# Side-chain replacements in a nanobody against a DUF1871 protein

The target was a DUF1871 domain-containing protein from Bacillales.

Target sequence: MRKELQTNLQFVDVLNEWDPFHLKNGDYDTEIADTIQAVHELNDPSKLAKRIQAIYEFSFEKIIPMNSCLKVAEELLMIKENESCSL

Starting nanobody, numbered sequentially along the chain: QVQLVETGGGLVQAGGSLRLSCAASGNISSFNRMGWYRQAPGKQRELVAAITDDGFPNYADSVQGRFTISRDNAKNAVYLQMNSLTPEDTAVYFCNAREIINYDTGESIDYWGQGTQVTVSS

Backbone model:
Amino acid sequence: MRKELQTNLQFVDVLNEWDPFHLKNGDYDTEIADTIQAVHELNDPSKLAKRIQAIYEFSFEKIIPMNSCLKVAEELLMIKENESCSL
Amino acid sequence: QVQLVETGGGLVQAGGSLRLSCAASGNISSFNRMGWYRQAPGKQRELVAAITDDGFPNYADSVQGRFTISRDNAKNAVYLQMNSLTPEDTAVYFCNAREIINYDTGESIDYWGQGTQVTVSS
């Protein structure tokens, strides 16, 4: 399994456990895909958090509080930094 | 008070293009996003495209690849370039601006233009 695919599966695991609108049966698949693309494009936690907020706002017309977006952004970037470490 | 004025609507044949403009009378640099909604006869208003204050665009699936949203903060304006139009794009297009007033709760204020008619003939 390629390293990038393994890292993306970790991003998916984090984002699947995150239910910012408490939908229970909600489907965030499009937002998760867009967020994973943003994680690969951005390294600054504040910029990534703002991007995540915008992605979900577009789909749901609801605004996730920034501190929640920042927490998930920091978690995703920690996984990304572990990818850059050589074994 | 913020006022939004749309221009650029009209009649166009299928496959054609239109460019919508939305001019604001207030300071748009305080808006967290601006965007375009549309409402076809007998349908609910739907979000078509939005752009953040730092320039990140989003598009509805139905327009992805055909429409391009852009923003000029110096002119207090947002634009929607609409290419490869089909009759299903026929609607009143509304400019929207959103200001987040409480980041901890997500409370926001929306401002709306009066709308501009886009009609795409087959």

All structures and binding outcomes described here were computed rather than measured.

## F56L and R98K

The first variant combined F56L in CDR2 with R98K in CDR3 and was predicted to destabilize the complex greatly. In the starting design, F56 lay against target R51 and I55, while R98 formed salt bridges with target E57 and E61. Although the replacements preserved hydrophobicity and charge, respectively, no reliable binding pose emerged. The starting design remained the template, the basis for further variants.

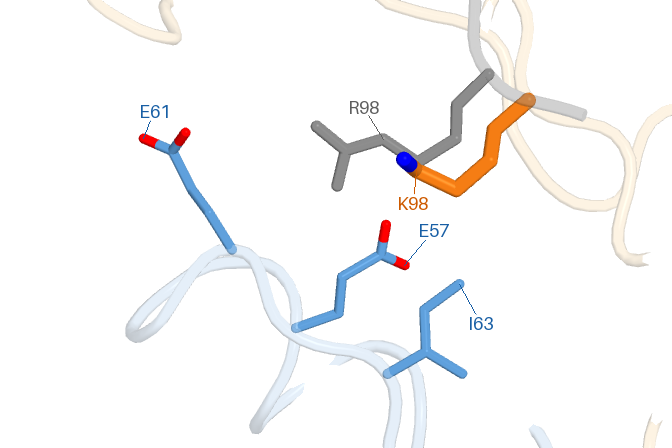
R98K near target E57, E61 and I63, with the old side chain gray, the new one orange and target residues blue. Dashes in these pictures mark polar contacts in a single prediction; the text goes by what most predictions agree on, which may be fewer bonds.

## G55D and G106P

With G55D in CDR2 and G106P in CDR3, the nanobody was expected to be a stronger binder. Its residue 55 made no lasting target contact in either form. G106 had only grazed target I63, whereas proline rested against both I63 and P65. The ring may have added nonpolar contact and stiffened the loop, although neither replacement was tested alone. This variant became the template.

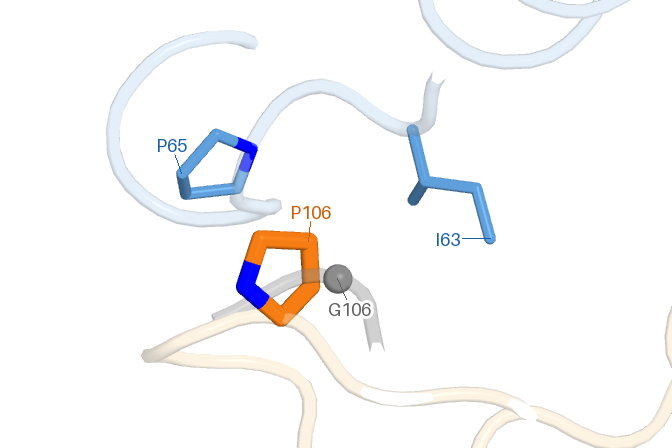
G106P beside target I63 and P65.

## D54Y

The CDR2 replacement D54Y was predicted to destabilize the complex. Aspartate had scarcely reached target K50, while tyrosine lay against it and hydrogen-bonded to its backbone. However, the salt bridges from binder D53 to target K50 and from binder R33 to target E61 disappeared, as did packing between binder P106 and target P65. These losses apparently outweighed the local gain.

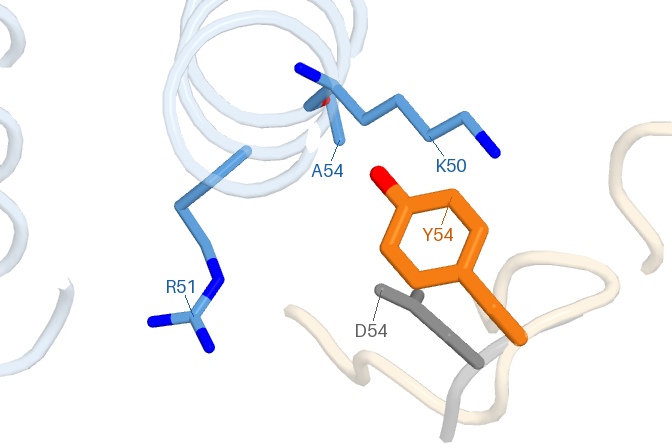
D54Y with target K50, R51 and A54.

## Y59L

Y59L, also in CDR2, left the predicted stability of the complex about the same. Tyrosine and leucine each only brushed target F58, suggesting that this position contributed little to recognition. The template kept its tyrosine.

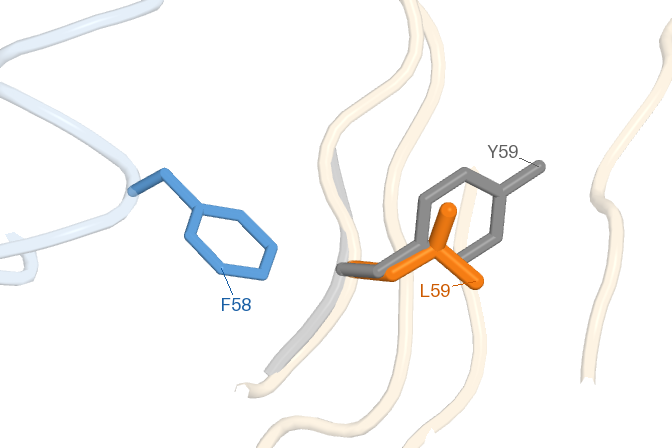
Y59L near target F58.

## R33Y

The variant carrying R33Y in CDR1 was expected to be a much weaker binder. In the template, R33 rested against target E57 and formed a salt bridge with E61. With tyrosine, the nanobody could not be placed reliably. A neutral, rigid ring was probably a poor substitute for a flexible cation beside these glutamates.

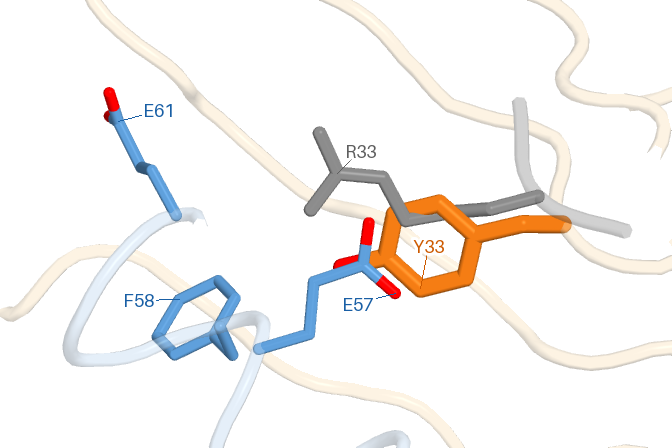
R33Y with target E57, F58 and E61.

## R33I and D53Y

Together, R33I in CDR1 and D53Y in CDR2 were predicted to destabilize the complex severely. The original residues had paired with opposite charges on the target, R33 with E61 and D53 with K50. Neither new side chain could form a salt bridge, which may explain why no dependable pose was found.

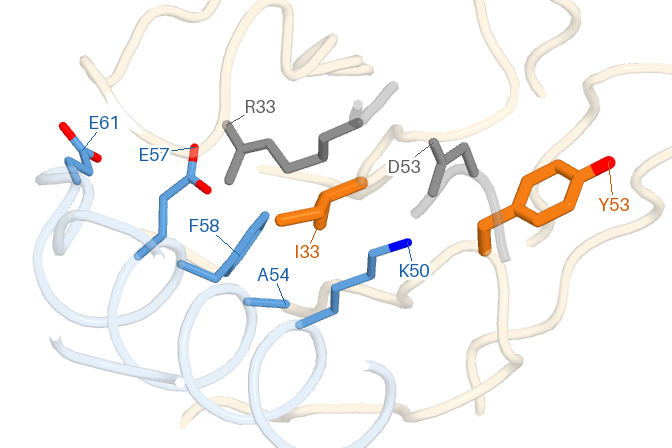
R33I and D53Y with target K50, E57 and E61.

## P106R

P106R in CDR3 was expected to yield a much weaker binder. Arginine retained the packing against target I63 and P65 and added a hydrogen bond to the I63 backbone. Elsewhere, binder Y103 lost its backbone hydrogen bond with target M66, and binder R33 its salt bridge with target E61. Proline may therefore have mattered for loop shape as well as direct contact.

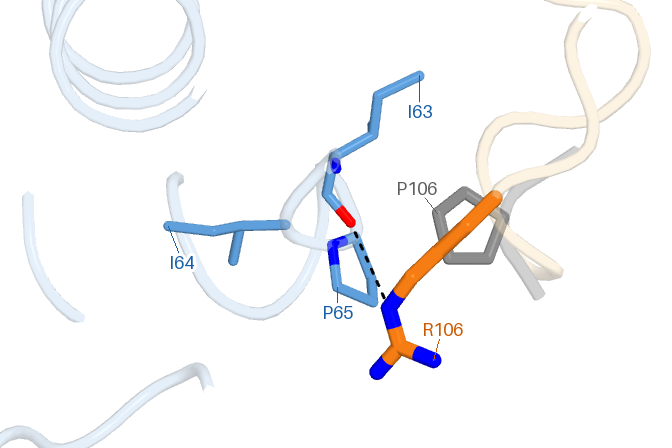
P106R beside target I63, I64 and P65.

## A50L and Y59F

The CDR2 pair A50L and Y59F was predicted to destabilize the complex greatly. Binder A50 had sat against target F58, which binder Y59 only skimmed, and the variant had no trustworthy pose. The earlier tolerance of Y59L made A50L the likelier cause, but the two effects were not separated.

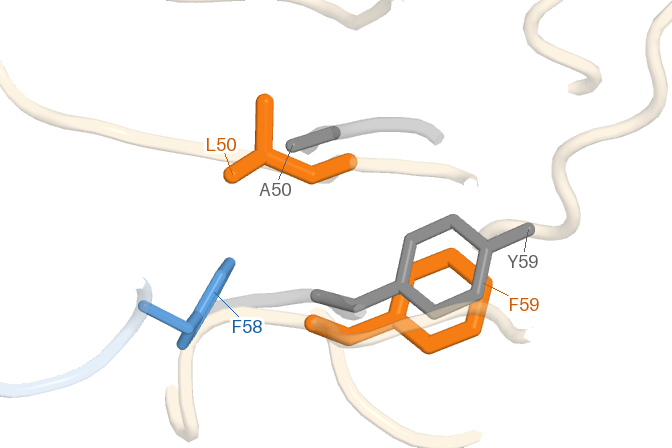
A50L and Y59F near target F58.

## R33L and D53Q

A much weaker binder was expected from R33L in CDR1 combined with D53Q in CDR2. The charges that had paired with target E61 and K50 were again removed, and the binding geometry was left uncertain. Glutamine's polarity was evidently not enough in this combination, consistent with a need for charge at one or both positions.

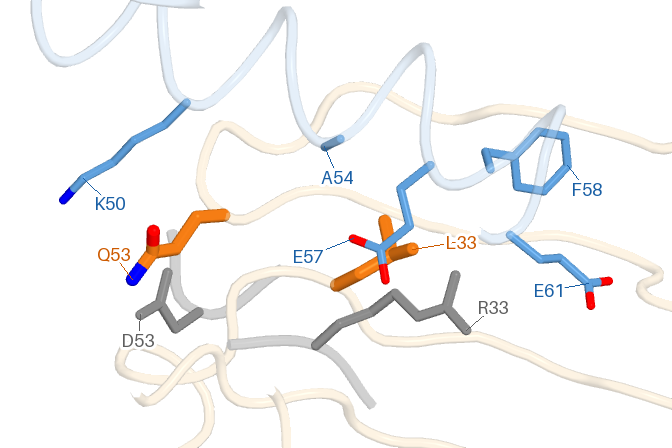
R33L and D53Q with target K50, E57 and E61.

## F56E

On its own, F56E in CDR2 was predicted to destabilize the complex sharply. Phenylalanine had covered target R51, A54 and I55, whereas glutamate contacted only R51. New salt bridges joined binder E56 to target R51 and binder D54 to target K50. These ion pairs, which carry a cost in shedding water, apparently could not repay the loss of nonpolar packing on the helix.

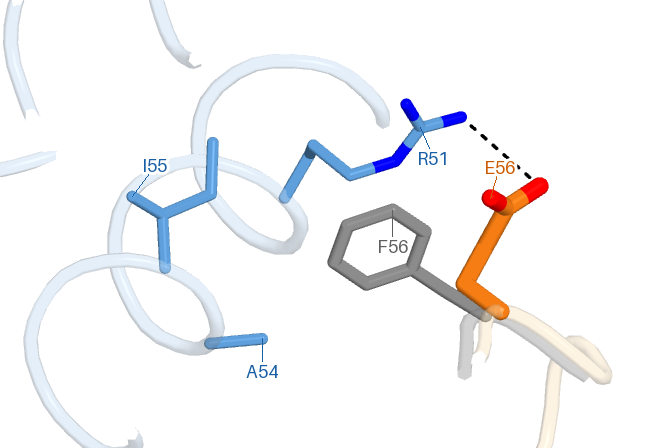
F56E beside target R51, A54 and I55.

## I101L and Y103D

The CDR3 variant with I101L and Y103D was expected to be a stronger binder. Its residue 101 had no persistent target contact before or after. D103 kept tyrosine's packing and backbone-to-backbone hydrogen bond with target M66 and added a second such bond with N67. Binder D104 also gained a hydrogen bond to N67, and binder L47 came against target E61.

Binder R33 and R98 lost their salt bridges to E61, and binder P106 its packing on target P65. The extended hydrogen bonding may have more than compensated, though neither replacement could be credited alone. Both entered the template.

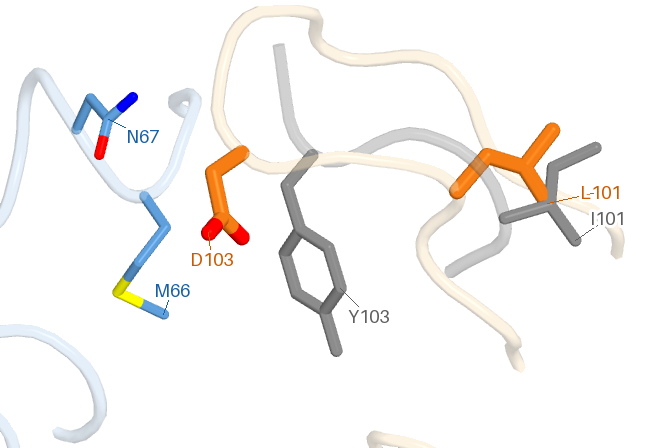
Y103D and I101L with target M66 and N67.

## N58Q

N58Q in CDR2 was predicted to stabilize the complex. Asparagine had leaned on target F58. Glutamine, longer by a methylene group, kept that contact and also reached target A54, packing against it and hydrogen-bonding to its backbone. Binder R33 and R98 regained their salt bridges with target E61, while binder L47 lost its packing there. The extra reach probably suited the amide to this helix, and the variant became the template.

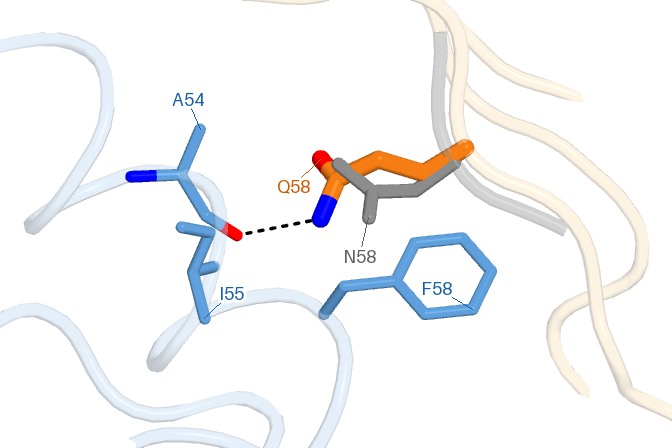
N58Q beside target A54, I55 and F58.

## F56Q and Q58Y

Combining F56Q and Q58Y in CDR2 was expected to give a much weaker binder. Q56 kept contact with target R51 but not A54. Y58 spread over target A54, I55 and F58, yet lacked glutamine's hydrogen bond to the A54 backbone. The new ring apparently could not offset the combined losses.

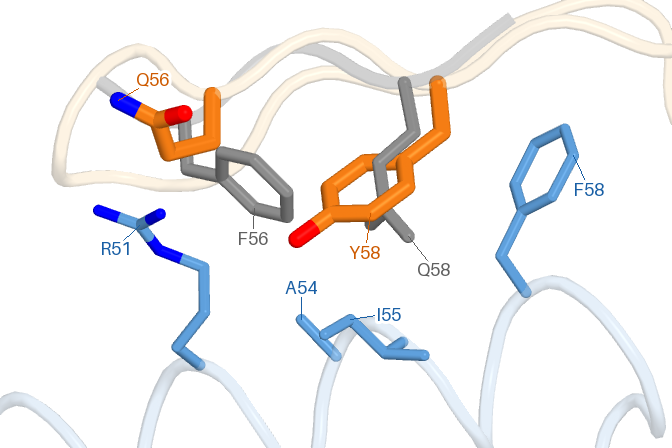
Q58Y and F56Q with target R51, A54, I55 and F58.

## F56G and P106S

F56G in CDR2 and P106S in CDR3 were jointly predicted to destabilize the complex severely. They removed the binder's rings from target R51 and A54 and from target I63, respectively, and no credible pose resulted. Lost packing and looser loops may both have contributed.

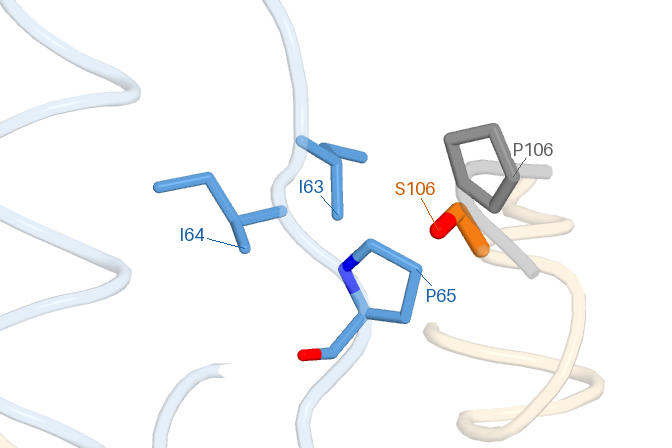
P106S near target I63, I64 and P65, with the variant overlaid on the template's pose.

## F56G and R98F

With F56G in CDR2 and R98F in CDR3, the nanobody was expected to be a far weaker binder. Glycine offered no side chain for target R51 and A54, and phenylalanine no charge for target E57 and E61. Either deficit could have explained why the variant lacked a well-defined placement.

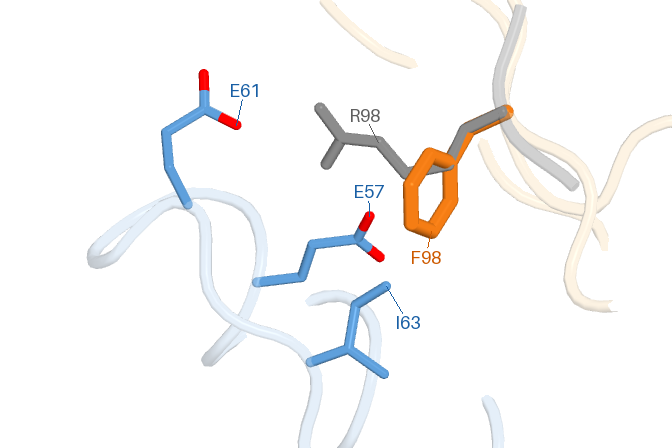
R98F near target E57, E61 and I63, with the variant overlaid on the template's pose.

## F56P and T105I

The pairing of F56P in CDR2 with T105I in CDR3 was predicted to destabilize the complex greatly. Binder F56 had rested on target R51 and A54, while binder T105 hardly met target P65. The new contacts could not be assigned reliably. Loss of the aromatic ring was a plausible cause, though not an isolated one.

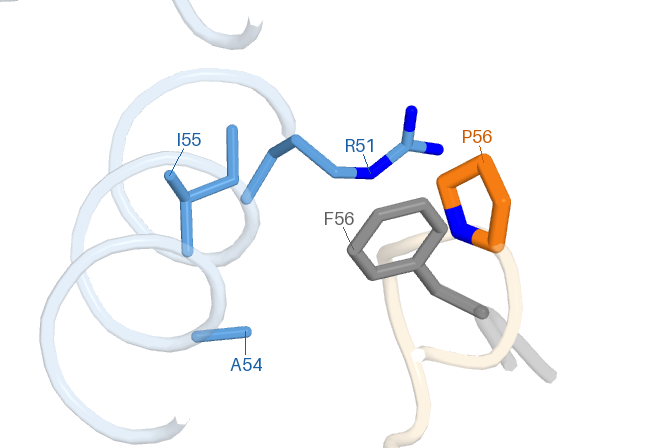
F56P near target R51, A54 and I55, with the variant overlaid on the template's pose.

## R98H

A weaker binder was expected from R98H in CDR3. Histidine packed against target E57 and hydrogen-bonded to it, but did not reproduce arginine's salt bridges with E57 and E61. Target E61 also lost its salt bridge with binder R33 and its packing with binder Y37. The shorter, largely neutral side chain seemed unable to serve both glutamates.

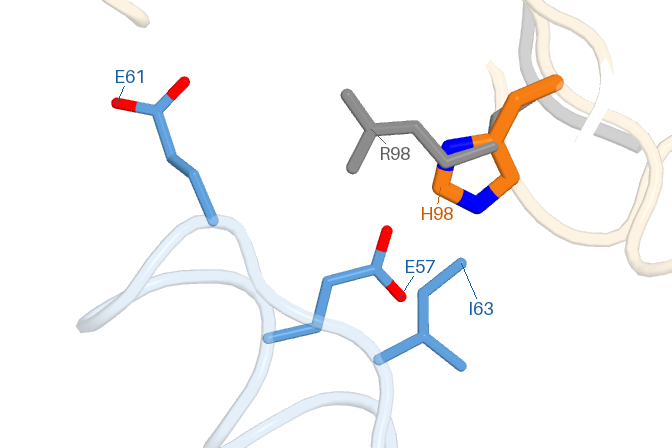
R98H beside target E57, E61 and I63.

## F56M and R98M

Introducing F56M in CDR2 and R98M in CDR3 was predicted to destabilize the complex strongly. M56 touched target R51 but not A54, which also lost its packing with binder Q58. M98 traded arginine's salt bridges for packing against target E57 and I63, and binder R33 no longer paired with target E61. Flexible nonpolar chains appeared inadequate in place of a ring and a charge.

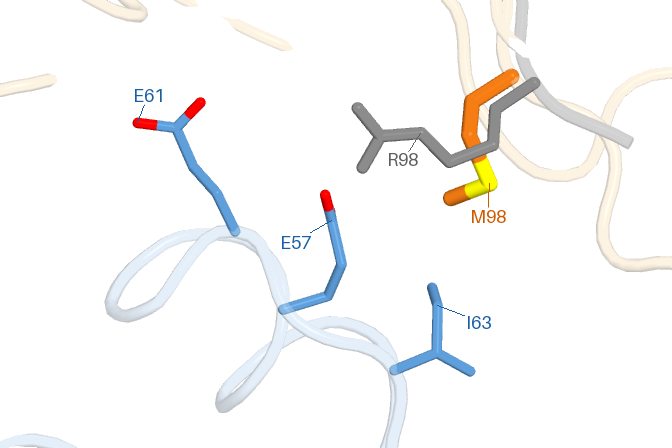
R98M with target E57, E61 and I63.

## A50F and R98Y

The variant with A50F in CDR2 and R98Y in CDR3 was expected to be a weaker binder. F50 extended alanine's contact with target F58 to A54 and E57, so a large residue could fit here. Y98 hydrogen-bonded to target E57 and lay against E57 and I63, and binder R33 and L47 also gained contacts.

However, the salt bridges of binder R98 vanished, target E61 lost its pairing with binder R33 and its packing with binder Y37, and binder Q58 lost its hydrogen bond to target A54. The added contacts probably could not replace these interactions, and the template was retained.

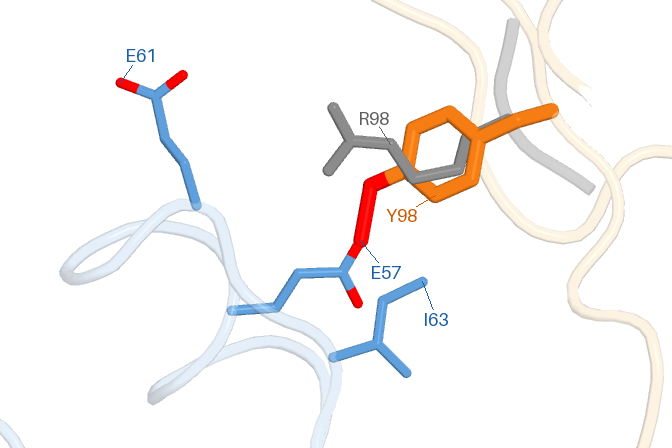
R98Y beside target E57, E61 and I63.

## The resulting design and the target's preferences

The best design carried G55D, N58Q, I101L, Y103D and G106P, and was expected to be a much stronger binder than the starting nanobody, with a confidently modelled interface.

Final sequence: QVQLVETGGGLVQAGGSLRLSCAASGNISSFNRMGWYRQAPGKQRELVAAITDDDFPQYADSVQGRFTISRDNAKNAVYLQMNSLTPEDTAVYFCNAREILNDDTPESIDYWGQGTQVTVSS

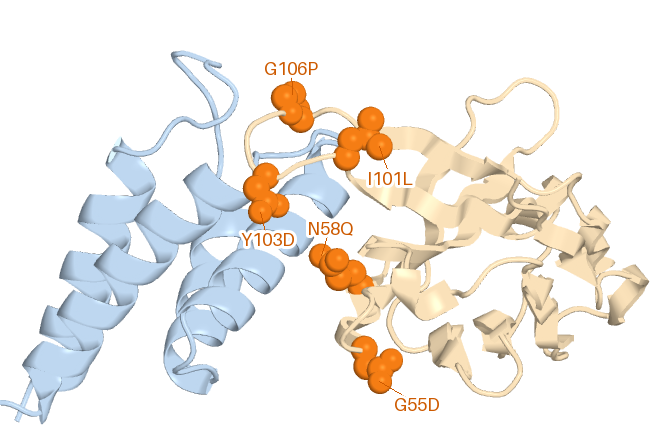
The whole final complex, with the target pale blue, the binder pale orange and side chains that differ from the start as orange spheres.

The predictions favored arginines at binder positions 33 and 98, facing target E57 and E61. Along the target helix, they favored phenylalanine at binder position 56 to cover R51 and A54, and glutamine at binder position 58 to reach the A54 backbone. In CDR3 they favored P106 against target I63 and, introduced alongside L101, D103 with backbone bonds to target M66 and N67.

Binder D53 supplied a complementary charge for target K50, although it was never varied alone. Framework residues Y37 and L47, with binder A50, I100 and D104, completed the interface.

The predictions argued against neutralizing either arginine, removing the ring at binder position 56 or 106, or placing tyrosine at binder position 54. New local contacts often failed to help when they came at the expense of established salt bridges, backbone hydrogen bonds or nonpolar packing.